Biochemist: The target is a bacterial HicB family antitoxin from a type II toxin-antitoxin system: MNLIIEIEQEEDGRWIAEVPDIPGALAYGHTREEAIARVKALSLRVIAERMENGEAVPEMNDVFSVTA

The starting antibody Fv, numbered sequentially along each chain, is: VH: EVQLVESGAEVKKPGASVKVSCKASGYTFTKYRIHWVRQAPGQRLEWMGWIKPKSGEAKYSQKFQDRVTITRDTSASTAYMELSSLRSEDTAIYYCARGLAVRSKDDDPDDDDSQFYWGQGTLVTVSS VL: QSALTQPASVSGSPGQSITISCTGTSSAGGAYFKVSWFQQHPGKAPKLMLYDASTRASGVSSRFSGSKSGNTASLTISGLQAEDEADYYCSSLLSRDNLVFGGGTKLTVL

Structural biologist: Every structure here, and every gain, loss or tie, is computed rather than measured.

Biochemist: What happens with VH p.Lys31Leu, VH p.Leu100Ile and VL p.Gly29Glu?

Structural biologist: They are expected to hurt, with some doubt. The substitutions lie in CDR-H1, CDR-H3 and CDR-L1, but neither this variant nor the starting design docks convincingly, so contacts offer no explanation.

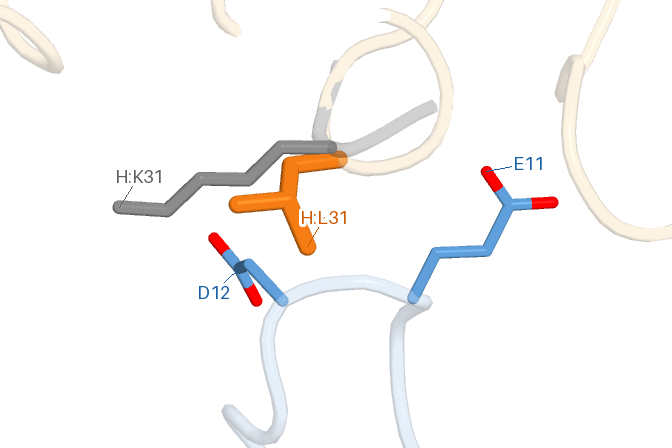
VH p.Lys31Leu with target Glu11 and Asp12, showing the old side chain in gray, the new in orange and the target in blue. Throughout, dashed lines are the polar contacts of just the one model drawn; the description keeps to bonds found in a majority of the models.

Biochemist: And VH p.Arg103Asn with VL p.Ser27Asn and p.Arg96Lys?

Structural biologist: The calculation disfavors them. CDR-H3 loses a positive charge and CDR-L3 swaps one for another, but there is no dependable complex to interpret.

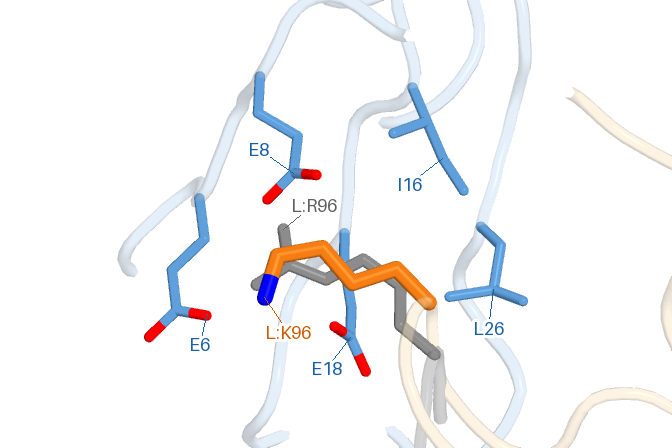
VL p.Arg96Lys with target Glu6, Glu8, Ile16, Glu18 and Leu26.

Biochemist: How do VL p.Ser26Val and p.Ala28Leu fare?

Structural biologist: They are predicted to be tolerated, without gain, so the starting design stays. Extra hydrophobic bulk in CDR-L1 leaves the placement unresolved.

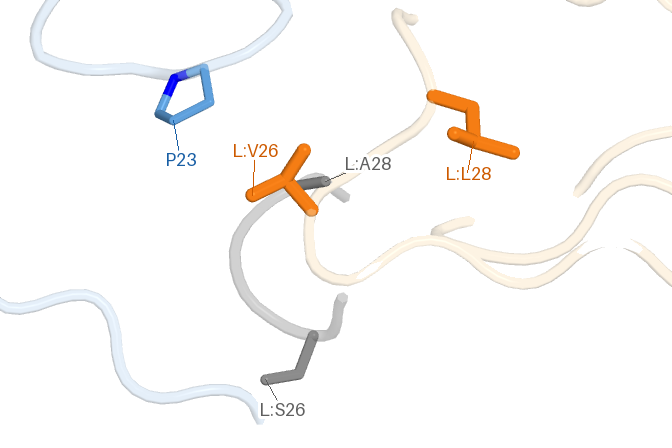
VL p.Ser26Val and p.Ala28Leu near target Pro23, with the old binder overlaid on the new pose.

Biochemist: What about VH p.Leu100Ile, VH p.Asp106Thr and VL p.Leu94Ile?

Structural biologist: This variant probably underperforms in silico. It reshapes leucines in both CDR3 loops and removes an acid, yielding no trustworthy contacts.

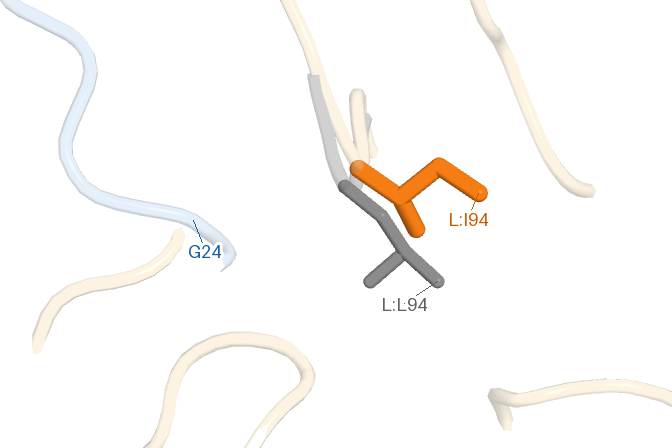
VL p.Leu94Ile with target Gly24.

Biochemist: And VH p.Leu100Asp with VL p.Gly29Trp?

Structural biologist: That pair is predicted to be damaging. CDR-H3 gains a charge and CDR-L1 trades flexibility for a large ring; with docking still uncertain, the cause is unclear.

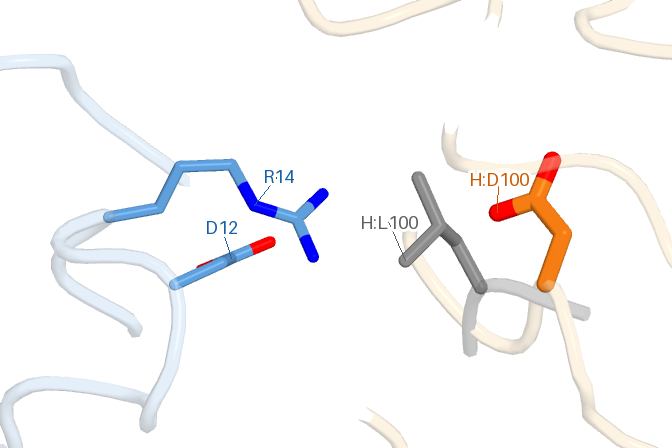
VH p.Leu100Asp with target Asp12 and Arg14.

Biochemist: What do VH p.Ser55Val and VL p.Leu93Glu do?

Structural biologist: They are expected to hurt. CDR-H2 loses a hydroxyl and CDR-L3 gains an acid, again without a reliable interface. The starting design remains the best design so far.

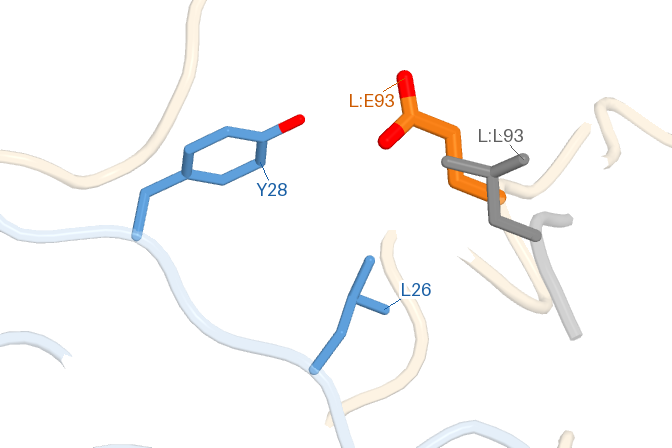
VL p.Leu93Glu with target Leu26 and Tyr28.

Biochemist: How about VL p.Phe33Tyr and p.Leu93Ala?

Structural biologist: They are strongly favored by the calculation and are carried forward. A defined complex now appears. VL Tyr33, in CDR-L1, rests against Leu42, Arg45 and Val46 of the target's helix, hydrogen-bonding to Glu49 and the Arg45 backbone. Tyrosine's ring and hydroxyl plausibly suit this partly greasy, partly charged surface. VL Ala93 only grazes target Gly24 and Leu26; its smaller size may make room, but the trial cannot divide the credit.

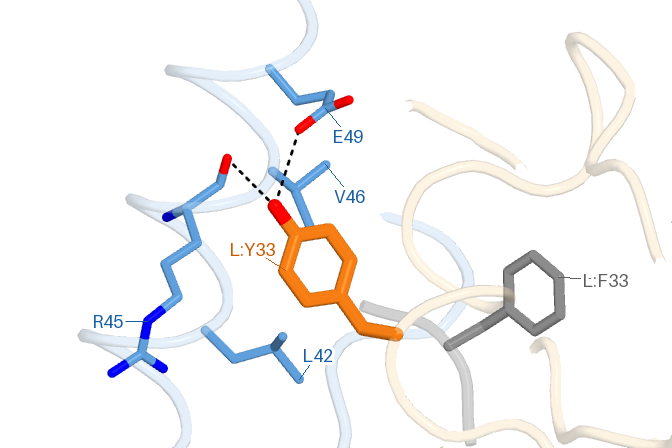
VL p.Phe33Tyr with target Leu42, Arg45, Val46 and Glu49.

Biochemist: What follows from VH p.Asp107Asn and VL p.Ser95Asp?

Structural biologist: They are predicted to be severely damaging, and the defined pose disappears. VH Asp107 in CDR-H3 forms a salt bridge with target Arg14, which neutral asparagine cannot reproduce. VL Ser95 in CDR-L3 brushes target Glu18 and Leu26, so aspartate there may be repelled by the glutamate. Either could be responsible.

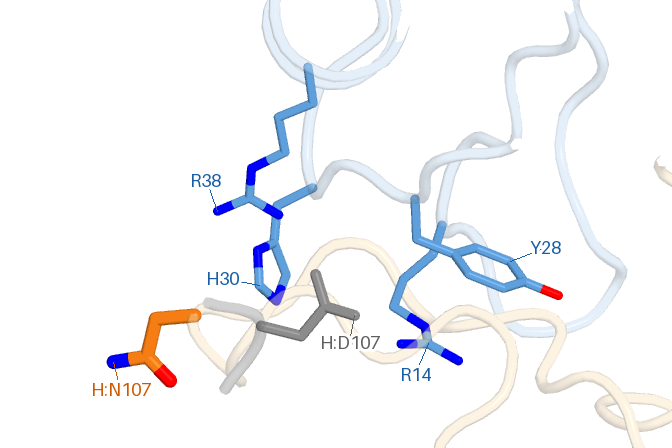
VH p.Asp107Asn overlaid on the earlier design's pose, with target Arg14, Tyr28, His30 and Arg38.

Biochemist: And VL p.Gly29Met, p.Tyr32Leu and p.Lys34Asn?

Structural biologist: This CDR-L1 combination outperforms in silico and becomes the best design so far. VL Gly29 only skims target Pro23 and Val46, whereas flexible methionine lies against the helix's Glu49 and Arg50. VL Leu32 gives up tyrosine's faint touch on Glu49. VL Asn34 exchanges lysine's packing on target Leu42 for a hydrogen bond to the Leu26 backbone, and VH Val102 settles against target Tyr28.

These gains apparently outweigh losing the salt bridge from VH Asp111 to target Arg14 and the hydrogen bonds from VL Gly30 and Tyr33 to the backbones of target Pro23 and Arg45, respectively.

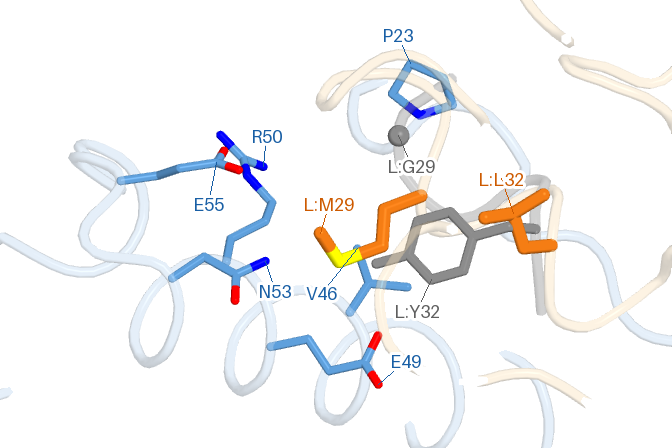
VL p.Gly29Met and p.Tyr32Leu with target Pro23, Val46, Glu49 and Arg50.

Biochemist: What about VL p.Ser26His, p.Gly30Val and p.Tyr33Asn?

Structural biologist: They are expected to hurt badly. Of tyrosine's helix contacts, VL Asn33 keeps only target Leu42, losing the Glu49 hydrogen bond; it is probably too small to span that surface. VL Val30 grazes target Pro23 but no longer Gly24 or Val46, and VL His26 loses serine's slight contact with Glu55.

Elsewhere, VL Met29 leaves target Glu49, and VH Lys31 and Tyr32 lose interactions with Asp12. New hydrogen bonds, from VL Asn34 to the target's Gly24 backbone and from the VL Gly70 backbone to Glu49, evidently do not compensate.

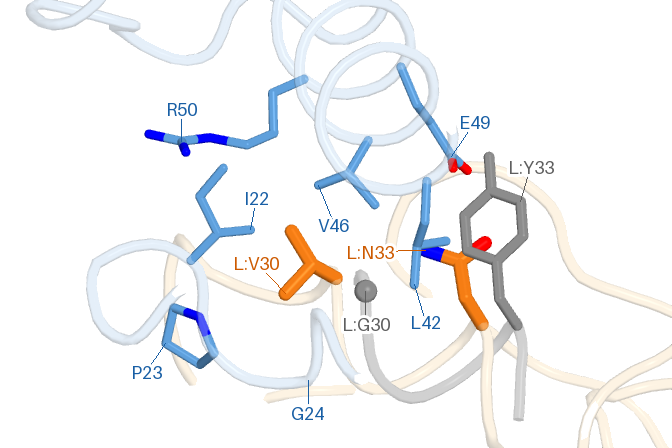
VL p.Tyr33Asn and p.Gly30Val with target Pro23, Gly24, Leu42, Val46 and Glu49.

Biochemist: And VL p.Tyr33Phe with p.Asn34Lys?

Structural biologist: The calculation strongly disfavors these reversions, and no credible pose remains. Phenylalanine cannot make tyrosine's hydrogen bond to target Glu49, and the asparagine that bonds to the Leu26 backbone is gone. Since an earlier design docks with VL Lys34 beside Tyr33, the missing hydroxyl is the likelier cause.

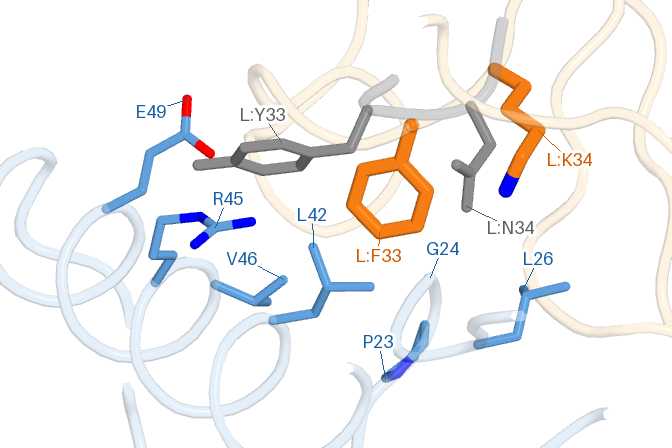
VL p.Tyr33Phe and p.Asn34Lys with target Leu26, Leu42, Arg45, Val46 and Glu49.

Biochemist: How do VH p.Tyr32His and VL p.Gly30Ala fare?

Structural biologist: They are predicted to be advantageous, and both are kept. Where glycine only brushes target Pro23, Gly24 and Val46, VL Ala30 nestles against the loop at Gly24 and Ala25, while VL Met29 gains packing on Val46. VH His32, in CDR-H1, touches target Asp12 more lightly than tyrosine. A methyl may fit this loop better than branched valine, though neither is tried alone.

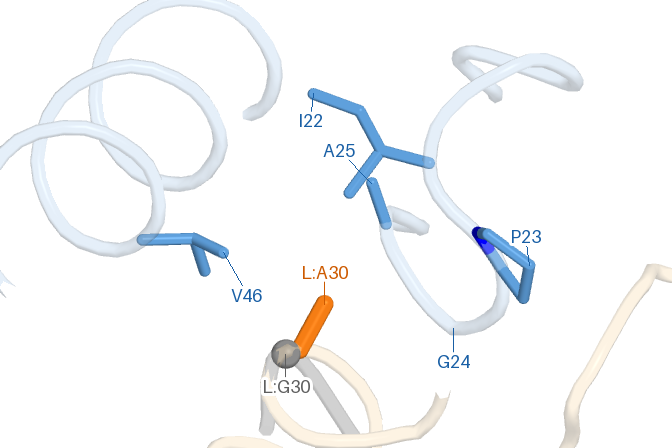
VL p.Gly30Ala with target Pro23, Gly24, Ala25 and Val46.

Biochemist: What about VH p.Arg103Ile with VL p.Ser27Glu and p.Asp97Asn?

Structural biologist: The calculation is indifferent, and they are not retained. VH Ile103 loses arginine's glancing contact with target Tyr28. VL Glu27 skims Pro23, as serine does, and also Arg50. VL position 97 has no lasting contact either way. All seem peripheral.

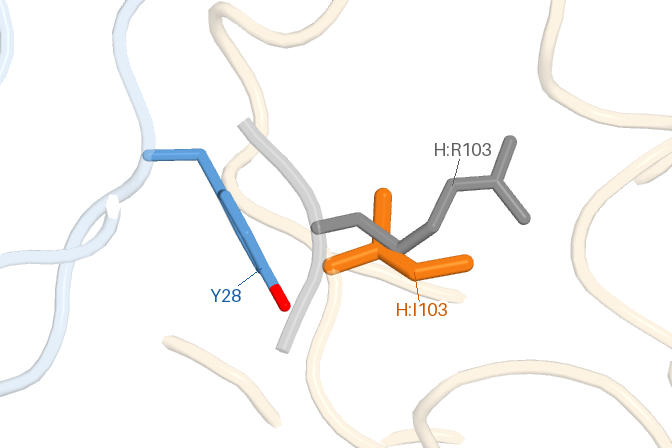
VH p.Arg103Ile with target Tyr28.

Biochemist: And VH p.Thr30Ser, VH p.Arg103Leu and VL p.Ser95Leu?

Structural biologist: This variant greatly underperforms in silico and no longer docks reliably. The original residues only lightly touch the target, at Glu11, Tyr28 and Glu18/Leu26 respectively, so contacts explain little. Because isoleucine is tolerated at VH 103, suspicion leans toward crowding at VL 95, though that is unproven.

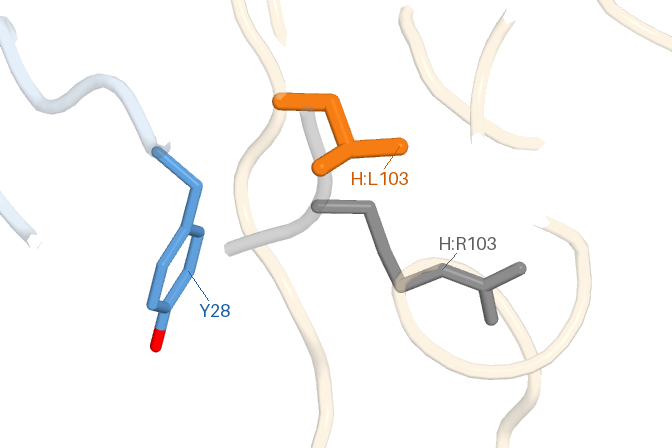
VH p.Arg103Leu with target Tyr28.

Biochemist: What do VH p.Ala101Leu and VL p.Ser27Glu do?

Structural biologist: They are predicted to be tolerated, with no advantage, and are set aside. VH Leu101 packs against Ile16 on a target strand, where alanine only grazes Tyr28, and VH Leu100 gains contact with Arg14. VL Glu27 again skims target Pro23 and Arg50. Added packing does not guarantee improvement.

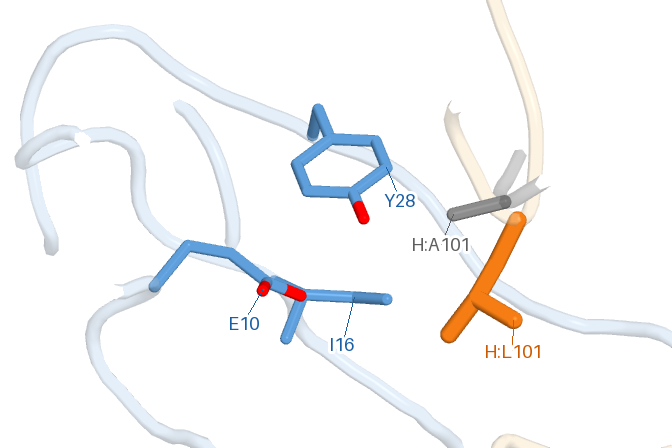
VH p.Ala101Leu with target Glu10, Ile16 and Tyr28.

Biochemist: How about VH p.Lys31Tyr with VL p.Ala31Leu and p.Tyr33His?

Structural biologist: They are expected to hurt and are dropped. VH Tyr31 rests on target Asp12 as lysine does, and VL Leu31 firms up alanine's light contact with Gly24. VL His33 keeps the Glu49 hydrogen bond but packs only against Leu42, while VL Met29 loses target Val46. The smaller ring probably covers too little helix, suggesting that hydrogen bonding alone is insufficient.

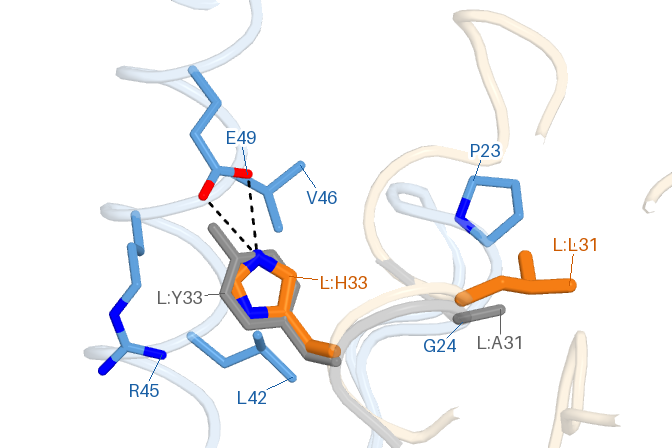
VL p.Tyr33His and p.Ala31Leu with target Gly24, Leu42, Arg45, Val46 and Glu49.

Biochemist: Which design is best overall?

Structural biologist: The one carrying VH p.Tyr32His and VL p.Gly29Met, p.Gly30Ala, p.Tyr32Leu, p.Phe33Tyr, p.Lys34Asn and p.Leu93Ala. It far outperforms the start in silico, with a confidently modelled interface: VH: EVQLVESGAEVKKPGASVKVSCKASGYTFTKHRIHWVRQAPGQRLEWMGWIKPKSGEAKYSQKFQDRVTITRDTSASTAYMELSSLRSEDTAIYYCARGLAVRSKDDDPDDDDSQFYWGQGTLVTVSS VL: QSALTQPASVSGSPGQSITISCTGTSSAMAALYNVSWFQQHPGKAPKLMLYDASTRASGVSSRFSGSKSGNTASLTISGLQAEDEADYYCSSALSRDNLVFGGGTKLTVL

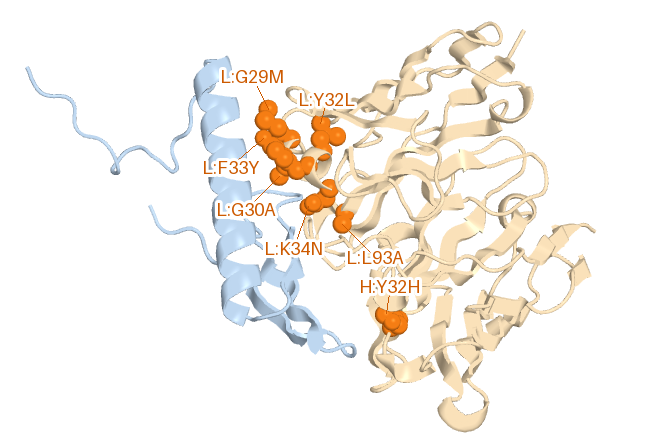
The whole final complex, with the target pale blue, the binder pale orange and side chains that differ from the start as orange spheres.

Biochemist: What does this target want from a binder?

Structural biologist: On the target's helix, the predictions favor tyrosine at VL 33, combining broad packing with a hydrogen bond to Glu49. Flexible VL Met29 covers Val46, Glu49 and Arg50, and framework VL Lys68 pairs with Glu49. Along target Gly24 to Leu26, they favor small VL Ala30, backbone hydrogen bonds from VL Asn34 and Leu94, and hydrophobic VH Val102, with a small residue nearby at VL 93.

Elsewhere, the model pairs opposite charges. On the target's acidic strands, VL Arg96 meets Glu6, Glu8 and Glu18, VH Arg33 meets Glu8 and Glu10, and VH Lys52 meets Glu8. VH Asp106 and Asp107 pair with target Arg38 and Arg14, although Asp106 also sits near the like-charged Glu34.

The predictions argue against phenylalanine, histidine or asparagine at VL 33 and, more tentatively, against valine at VL 30, acid or bulk at VL 95, and neutralizing VH Asp107. Each of these lessons comes from combined substitutions, so individual contributions remain inferences.